The target is FAD:protein FMN transferase from Bifidobacterium.

Target sequence: MGDMTDSAERVPHILPLPHALGTGIIIETGQILSDGNQAAIKQFIDEYESALSRFRDDSLVGRMRTASHGGTFDFPDWAVELFDLYDRLFEATAGAIDPCVGATLIQLGYARSFEQQMLEQQTLERQTFEHRTLDHQAHARNSKSAQSKSPTNPSPTNWDSYRTRITWRDIERHGTTLVTHAPVALDFGAAGKGYAVDLLAEQLQTTAAQSFVIDAGGDMLIHGRQRPITIALENPLDLTQAVGTASITEGALCASAPSRRHWTAHNGQQVHHLINALDGQPVDEVTATWVSVTPQTGRQQPFPTATADGLATALFTTSPARLRAYFDFECALLYADHTAAQSAAFPGAFFTEDR

Starting minibinder sequence: MAKKIWENPKEAKSILKKLGIDPDKIEIKFAIYIISKNIYYILYKNEDGLFVAKITVDKDGEPELEILGKVKDYDEYLEKYGDLFDFGLKNR

Predicted structure:
């Protein structure tokens, strides 16, 4: 049984999935994947998106958003672990990480009174009946990923106008069945990409591919390597430059940087897609986070990429100290004033220029 | 700038012993490194309890430990010292 050593020394085989999960996925393997395995991977991505994509009206999440009187929505069995992760993220962040933040993102485009927000929800429901024309607009938005409907967000005080906000805690859940009584817009973007990567890794481990790297838009899972991979910690203000490196042989490294996805609110305020769910306000003090979950981090965790992905988002609102009460991880943080911090055991370092 | 003590286990043990800490008798629960200040904050446990400490480097490059306090549990740690591990707004 020497499978791992053989695969680590070969030239990698590349399977690009350029449109998967909105950002694309690159899979590198130590052995070539059969046509059957490649087809199964593509089928899995389609199944994943038909459950969780908030950009598809025919997904489970999409159907929950348009269900005027709610309903009963049966998610695939694999979703239970994602829901359980969100329970822990919700608790660890005191509700700042909340998949129900999707409703807030839709409403941020409107700087209007409470009455006008209700009328806009009515307009949104009408738009779901015209999916054929909206499919063209949705494709354009998906191609550019950072562009949603033009946000017309009110001043910071208008963030408090959402009086009947549904939270993750309010969702009735029985295993992987969610029960609602009104439209609920879910967004699993904090950890959902990392979770897809972990499920892909489980699938790859049933193949002859003894080593692999999965890179989903910069969120990475590394498995079975003999030598570490050097990974750039990208400058959030200039993606052509690095601010440091990480070195990983096994495990996950995920990054988050809200400064890459900006739009201007109606009142002239910049709005990030990363929103503190408690108050609806964007985070603007941290410019980038990196989270590593590796065997050296602590006990093995079954979904290291989902955990790292969710924590990379959580670190914009919640301290490492608080998150460590719930998760084993290492991290690095870059702040708007160009200061930086990292957990001491993070498998990387920022470049120093101080003389 | 002083070396990162967590990346060199032999040196880390030597530094801890120099600072009066038996490295075989402690468990590091968490540590953060404030890069601009070359300061470590650590939460560690030994037979006497749970402690928060600060490690710095003096003018001569020698490591220095300051035990900031003993805490009874994780809640007290977060209440009293959590800001150190968050690098709060004022210190950013």
């Amino acid at each position: 049984m020497g499978d791992m050593t053989d695969s680590a020394e070969r030239v990698p085989h590349i399977l690009p999935l350029p449109h998967a999960l909105g950002t694309g996925i690159i899979i590198e393997t130590g052995q070539i994947l059969s046509d059957g395995n490649q087809a199964a991977i593509k089928q899995f991505i389609d199944e994943y998106e038909s459950a969780l994509s908030r950009f598809r009206d025919d997904s489970l999440v999409g159907r929950m958003r348009t269900a005027s009187h709610g309903g009963t929505f049966d998610f695939p069995d694999w979703a239970v672990e994602l829901f359980d992760l969100y329970d822990r993220l919700f608790e660890a962040t005191a509700g700042a990480i909340d998949p129900c933040v999707g409703a807030t993102l839709i409403q941020l485009g409107y700087a209007r009174s409470f009455e006008q927000q209700m009328l806009e929800q009515q307009t949104l429901e009408r738009q779901t009946f015209e999916h054929r024309t909206l499919d063209h607009q949705a494709h354009a938005r998906n191609s550019k990923s950072a562009q949603s409907k033009s946000p017309t967000n009110p001043s910071p005080t208008n963030w408090d106008s959402y009086r009947t906000r549904i939270t993750w805690r309010d969702i009735e859940r029985h295993g992987t069945t969610l029960v609602t009584h009104a439209p609920v817009a879910l967004d699993f973007g904090a950890a959902g990409k990392g979770y897809a990567v972990d499920l892909l890794a489980e699938q790859l481990q049933t193949t002859a591919a003894q080593s692999f790297v999965i890179d989903a838009g910069g969120d990475m899972l590394i498995h079975g390597r003999q030598r570490p991979i050097t990974i750039a910690l990208e400058n959030p203000l200039d993606l052509t430059q690095a601010v440091g490196t990480a070195s990983i042989t096994e495990g996950a490294l995920c990054a988050s940087a809200p400064s890459r996805r900006h739009w201007t609110a109606h009142n002239g305020q910049q709005v990030h897609h990363l929103i503190n769910a408690l108050d609806g306000q964007p985070v603007d003090e941290v410019t980038a986070t990196w989270v590593s979950v590796t065997p050296q981090t602590g006990r093995q965790q079954p979904f290291p990429t989902a955990t790292a992905d969710g924590l990379a988002t959580a670190l914009f609102t919640t301290s490492p100290a608080r998150l460590r009460a719930y998760f084993d991880f290492e991290c690095a943080l870059l702040y708007a004033d160009h200061t930086a911090a990292q957990s001491a055991a993070f498998p990387g370092a920022f470049f120093t220029e101080d003389r | 700038m002083a070396k990162k003590i967590w990346e060199n286990p032999k040196e880390a043990k030597s530094i801890l012993k120099k600072l009066g800490i038996d490295p075989d008798k402690i468990e590091i629960k968490f540590a953060i490194y404030i890069i601009s200040k070359n300061i470590y904050y650590i939460l560690y446990k030994n037979e006497d309890g749970l402690f928060v400490a600060k490690i710095t480097v003096d003018k001569d490059g020698e490591p220095e430990l300051e035990i900031l306090g003993k805490v009874k549990d994780y809640d007290e740690y977060l209440e009293k010292y959590g800001d150190l591990f968050d690098f709060g707004l004022k210190n950013r």

All structures and binding outcomes here come from computation, not from experiment.

## Mutant 1: W6Y

Binder W6 sits in a loop and rests against target A344. With W6Y, predicted affinity decreases, so the starting design remains the running best. The mutant cannot be placed reliably on the target. The smaller ring may cover A344 less well, a loss that could matter in this starting interface.

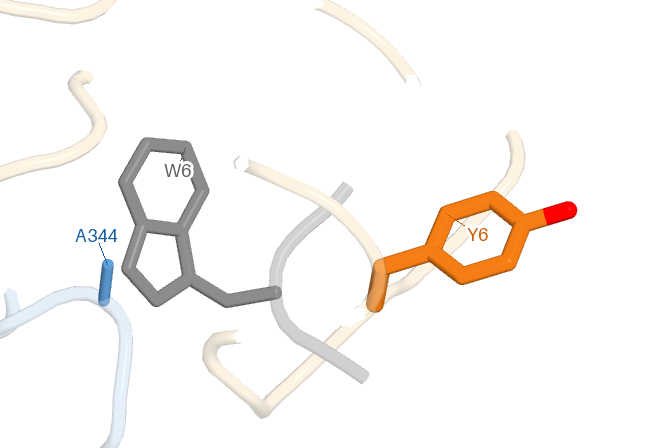
W6Y overlaid on the earlier pose, with the old side chain gray, the new one orange and target A344 blue. Only one of the repeated predictions is pictured each time, with dashes for its possible hydrogen bonds; the text counts only contacts that most of the models share.

## Mutant 2: R92V

The binder's last residue, R92, only grazes target D337 and T339. R92V is computed to be unfavorable and yields no dependable binding arrangement. Valine is short and uncharged, so it may forfeit a loose attraction to nearby acidic groups such as D337.

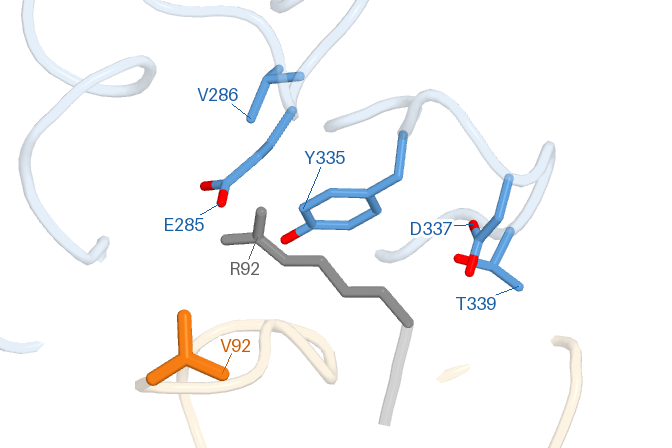
R92V overlaid on the earlier pose, near target E285, V286, Y335, D337 and T339.

## Mutant 3: F30Y+G82V

F30, in the binder's first strand, nestles against target P320, R324 and S343, while G82, in its second helix, brushes target A321. F30Y+G82V is predicted to bind far more weakly, and its position on the target is uncertain. Either the added hydroxyl or the valine could crowd the target helix, but this pair cannot distinguish them.

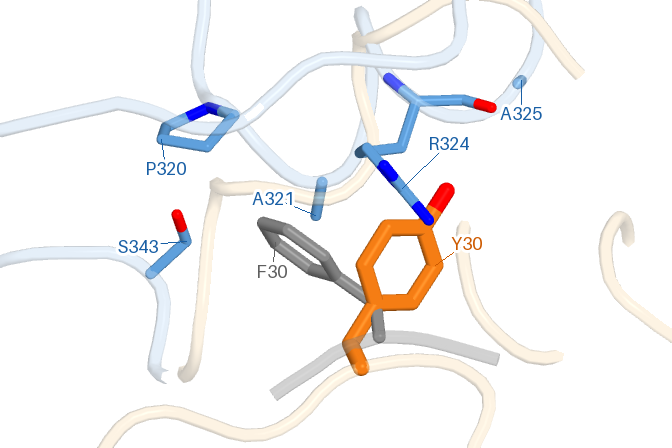
F30Y overlaid on the earlier pose, among target P320, A321, R324, A325 and S343.

## Mutant 4: R92K

R92K exchanges one basic side chain for another at the binder's tail, where arginine skims target D337 and T339. Predicted affinity is essentially unchanged, and the running best keeps arginine. Lysine finds no lasting partner, and binder F85 loses its contact with target A321. Since lysine is tolerated and valine is not, positive charge or length may matter more than any particular contact.

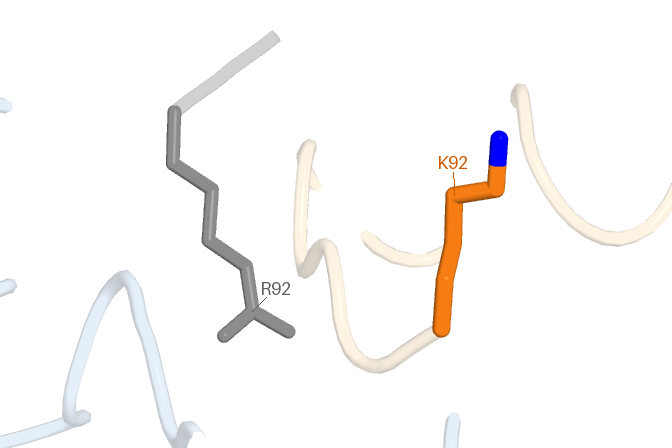
R92K with the earlier binder overlaid on the new pose and no target residue near enough to draw.

## Mutant 5: F30Y

F30Y alone adds a hydroxyl to the binder ring lying against target P320, R324 and S343. It is predicted to be severely damaging, and no convincing complex emerges. F30Y is therefore enough to cause a large loss without G82V. The ring probably occupies a snug site where a hydroxyl lacks room or a hydrogen-bond partner.

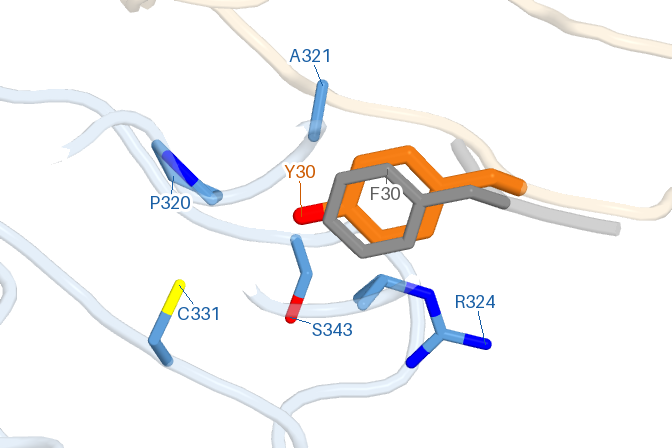
F30Y beside target P320, A321, R324, C331 and S343.

## Mutant 6: I32H

Binder I32 leans on target A341, on the same face of the first strand as F30. Predicted affinity decreases sharply with I32H. The mutant has no reliable placement, but a flat, polar imidazole plausibly suits this nonpolar patch much less than an aliphatic side chain does.

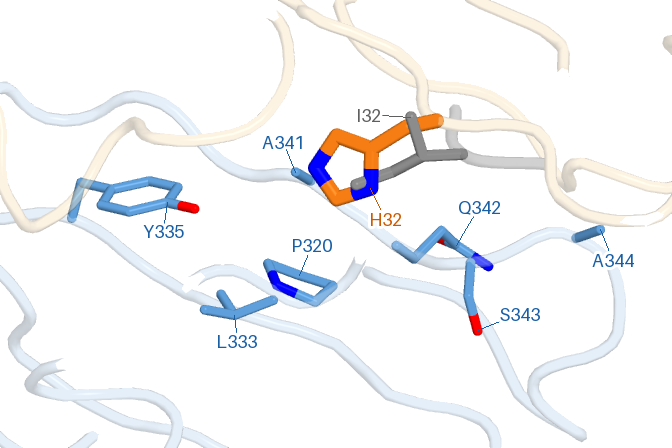
I32H with target P320, L333, Y335 and A341 through A344.

## Mutant 7: F87P

F87 lies in the loop after the binder's second helix and has no consistent contact with the target. F87P is predicted to bind far more tightly and becomes the running best.

The proline settles against target Y335. Its binder neighbor D86 gains contacts with target P320 and Y335, including a side-chain hydrogen bond to Y335, which it previously bonded through its backbone. Because proline restricts backbone rotation, it may hold the loop in a shape that presents both residues to the target.

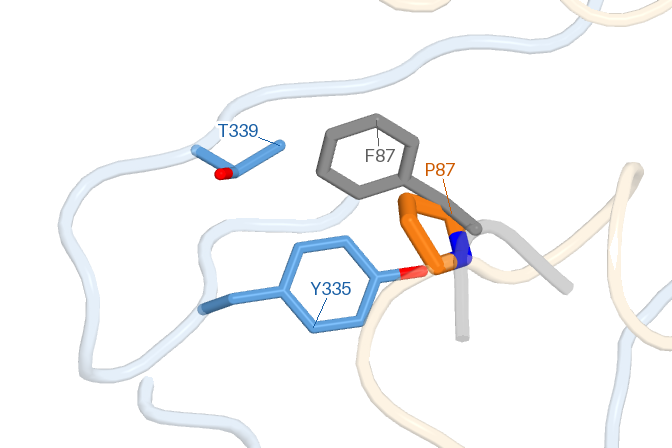
F87P next to target Y335 and T339.

## Mutant 8: F30D+I32T

In the running best, binder F30 meets target P320, A321, R324 and S343, and binder I32 meets target A341 and Q342. F30D+I32T is computed to be highly unfavorable, leaving the binding arrangement unresolved. Both substitutions remove nonpolar surface, and burying aspartate is costly, although their individual shares are unknown.

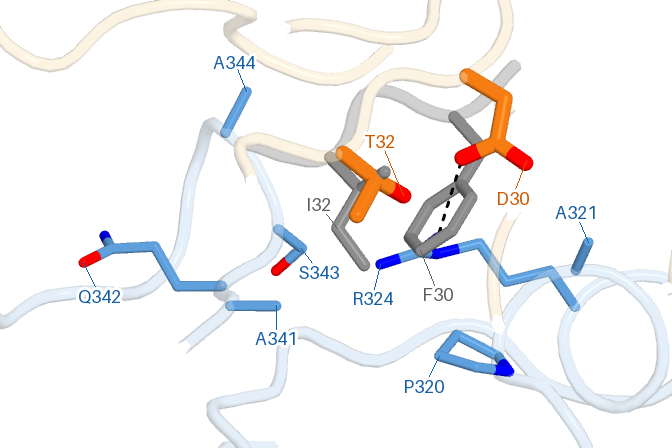
F30D+I32T facing target P320, A321, R324 and A341 through A344.

## Mutant 9: E11Q+I32T

E11, in the binder's first helix, has no regular target partner, whereas I32 lies against target A341 and Q342. With E11Q+I32T, predicted affinity decreases greatly.

Q11 likewise makes no lasting contact. T32 only just reaches target A341, Q342 and S343, and binder F85 comes away from target A321. The smaller, more polar threonine is the likelier cause, though it is not tested alone.

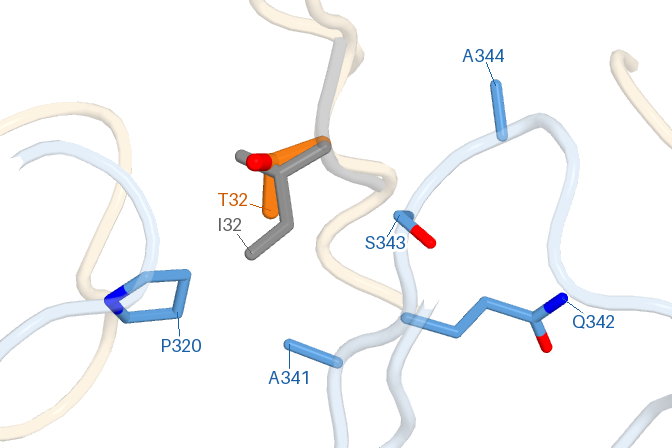
I32T near target P320 and A341 through A344.

## Mutant 10: F30Y+I34R

F30Y+I34R alters the binder's first strand at F30, seated against target P320, A321, R324 and S343, and at I34, which lightly touches target T339, A340 and A341. The pair is predicted to bind much more weakly, with no trustworthy placement. The earlier F30Y result could account for this, so little can be inferred about arginine at position 34.

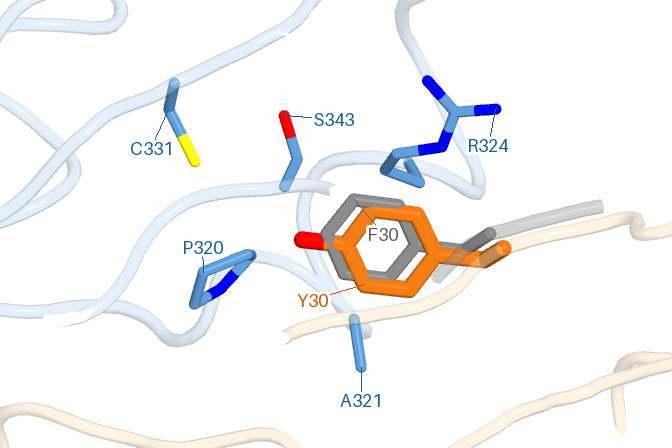
F30Y surrounded by target P320, A321, R324, C331 and S343.

## Mutant 11: K29L+G82E

K29, in the binder's first strand, hydrogen-bonds through its backbone to target R324, and binder G82 makes glancing contact with target A321. K29L+G82E is predicted to be advantageous, and both substitutions join F87P in the running best.

L29 keeps the backbone bond, which needs no particular side chain. E82 lies against target S319, hydrogen-bonds to it and forms a salt bridge with target R322. These interactions suggest that glutamate drives the gain, but a contribution from leucine cannot be excluded.

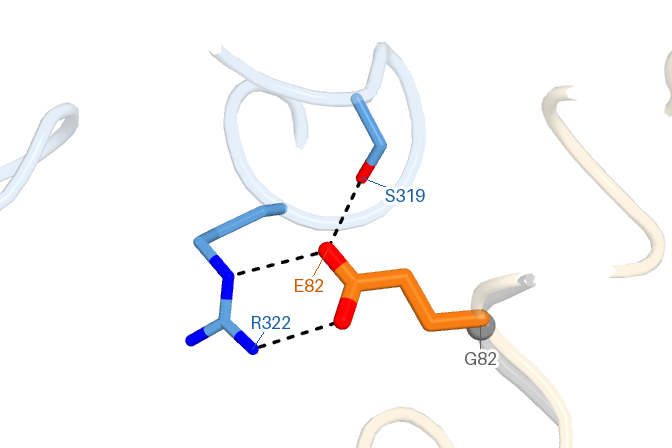
G82E with target S319 and R322.

## Mutant 12: I32M+I34F

Binder I32 contacts target A341 and Q342, while binder I34 sits at the fringe of target A340 and A341. I32M+I34F is predicted to be tolerated, with no clear gain, and is not carried forward.

M32 keeps its partners and also reaches target P320, C331 and S343. F34 rests on A341, but binder P87 loses its contact with target Y335. Gains along the strand may be offset in the loop. Unlike histidine or threonine, methionine preserves a sizeable nonpolar side chain at position 32, which probably explains why it fits.

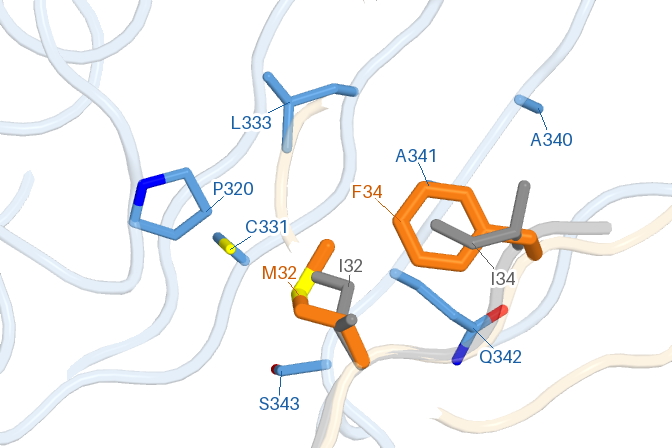
I32M+I34F alongside target P320, C331, L333 and A340 through S343.

## Mutant 13: I34F

I34F alone enlarges the binder side chain that skirts target A340 and A341. Predicted affinity stays about level, and the running best is unchanged. The ring makes fuller contact with A341, while binder I32 loses touch with target Q342. The added bulk seems to redistribute packing without improving it.

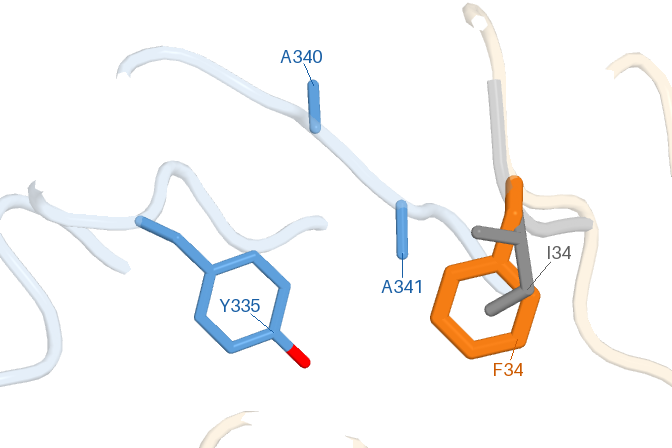
I34F near target Y335, A340 and A341.

## Mutant 14: W6Y

Binder W6 still rests against target A344, and W6Y is now made in a design carrying K29L+G82E+F87P. Here it is computed to be about neutral, and tryptophan stays. Y6 makes only faint contact with A344.

The same substitution is predicted to be damaging in the starting design. The interactions gained since then may make the complex less dependent on this contact, so a substitution's effect can depend on the rest of the sequence.

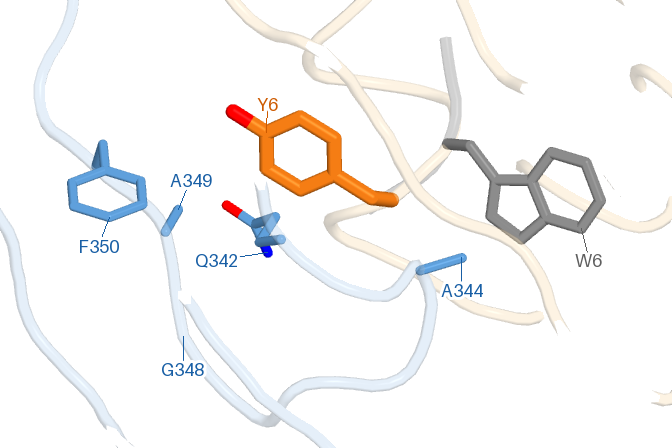
W6Y with target Q342, A344, G348, A349 and F350.

## The final design

The best design overall carries K29L+G82E+F87P. It is predicted to bind far more tightly than the starting design, and its interface is modelled with confidence.

Final sequence: MAKKIWENPKEAKSILKKLGIDPDKIEILFAIYIISKNIYYILYKNEDGLFVAKITVDKDGEPELEILGKVKDYDEYLEKYEDLFDPGLKNR

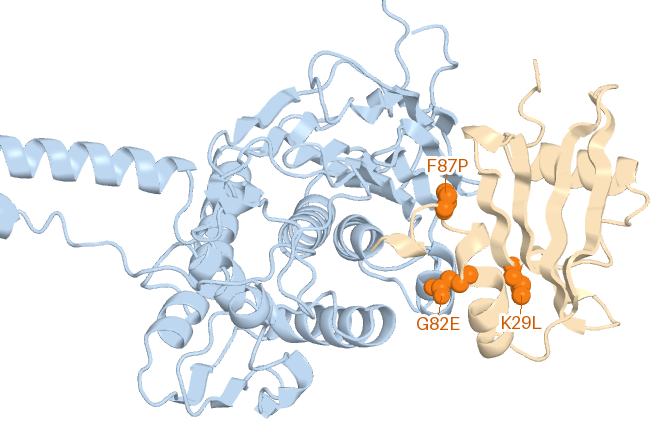
The final complex, with the target pale blue, the binder pale orange and the side chains of K29L+G82E+F87P as orange spheres.

## What this target wants

The predictions favor a binder strand paired with the target's strand, with backbone hydrogen bonds from binder A31, Y33 and I35 to target A344, Q342 and A340, respectively. Along this binder strand, they favor phenylalanine at 30 and a substantial nonpolar residue at 32, either isoleucine or, as tested alongside I34F, methionine. Extra bulk at 34 brings no predicted benefit, and tryptophan is the safer choice at binder position 6.

The binder's second helix covers target A321 with Y77, L78 and F85, while glutamate at 82, introduced together with K29L, complements target S319 and R322. In the following loop, proline at 87 gives the clearest predicted gain, joining binder D86 against target Y335. A long, basic residue appears preferable to valine at 92. In the final model, binder R92 lies against target V283, E285, V286 and F316 and hydrogen-bonds to the backbone of target L315 and F316.

Above all, the predictions favor avoiding added polarity at binder positions 30 and 32. Every mutant with tyrosine or aspartate at 30, or histidine or threonine at 32, is predicted to bind far more weakly.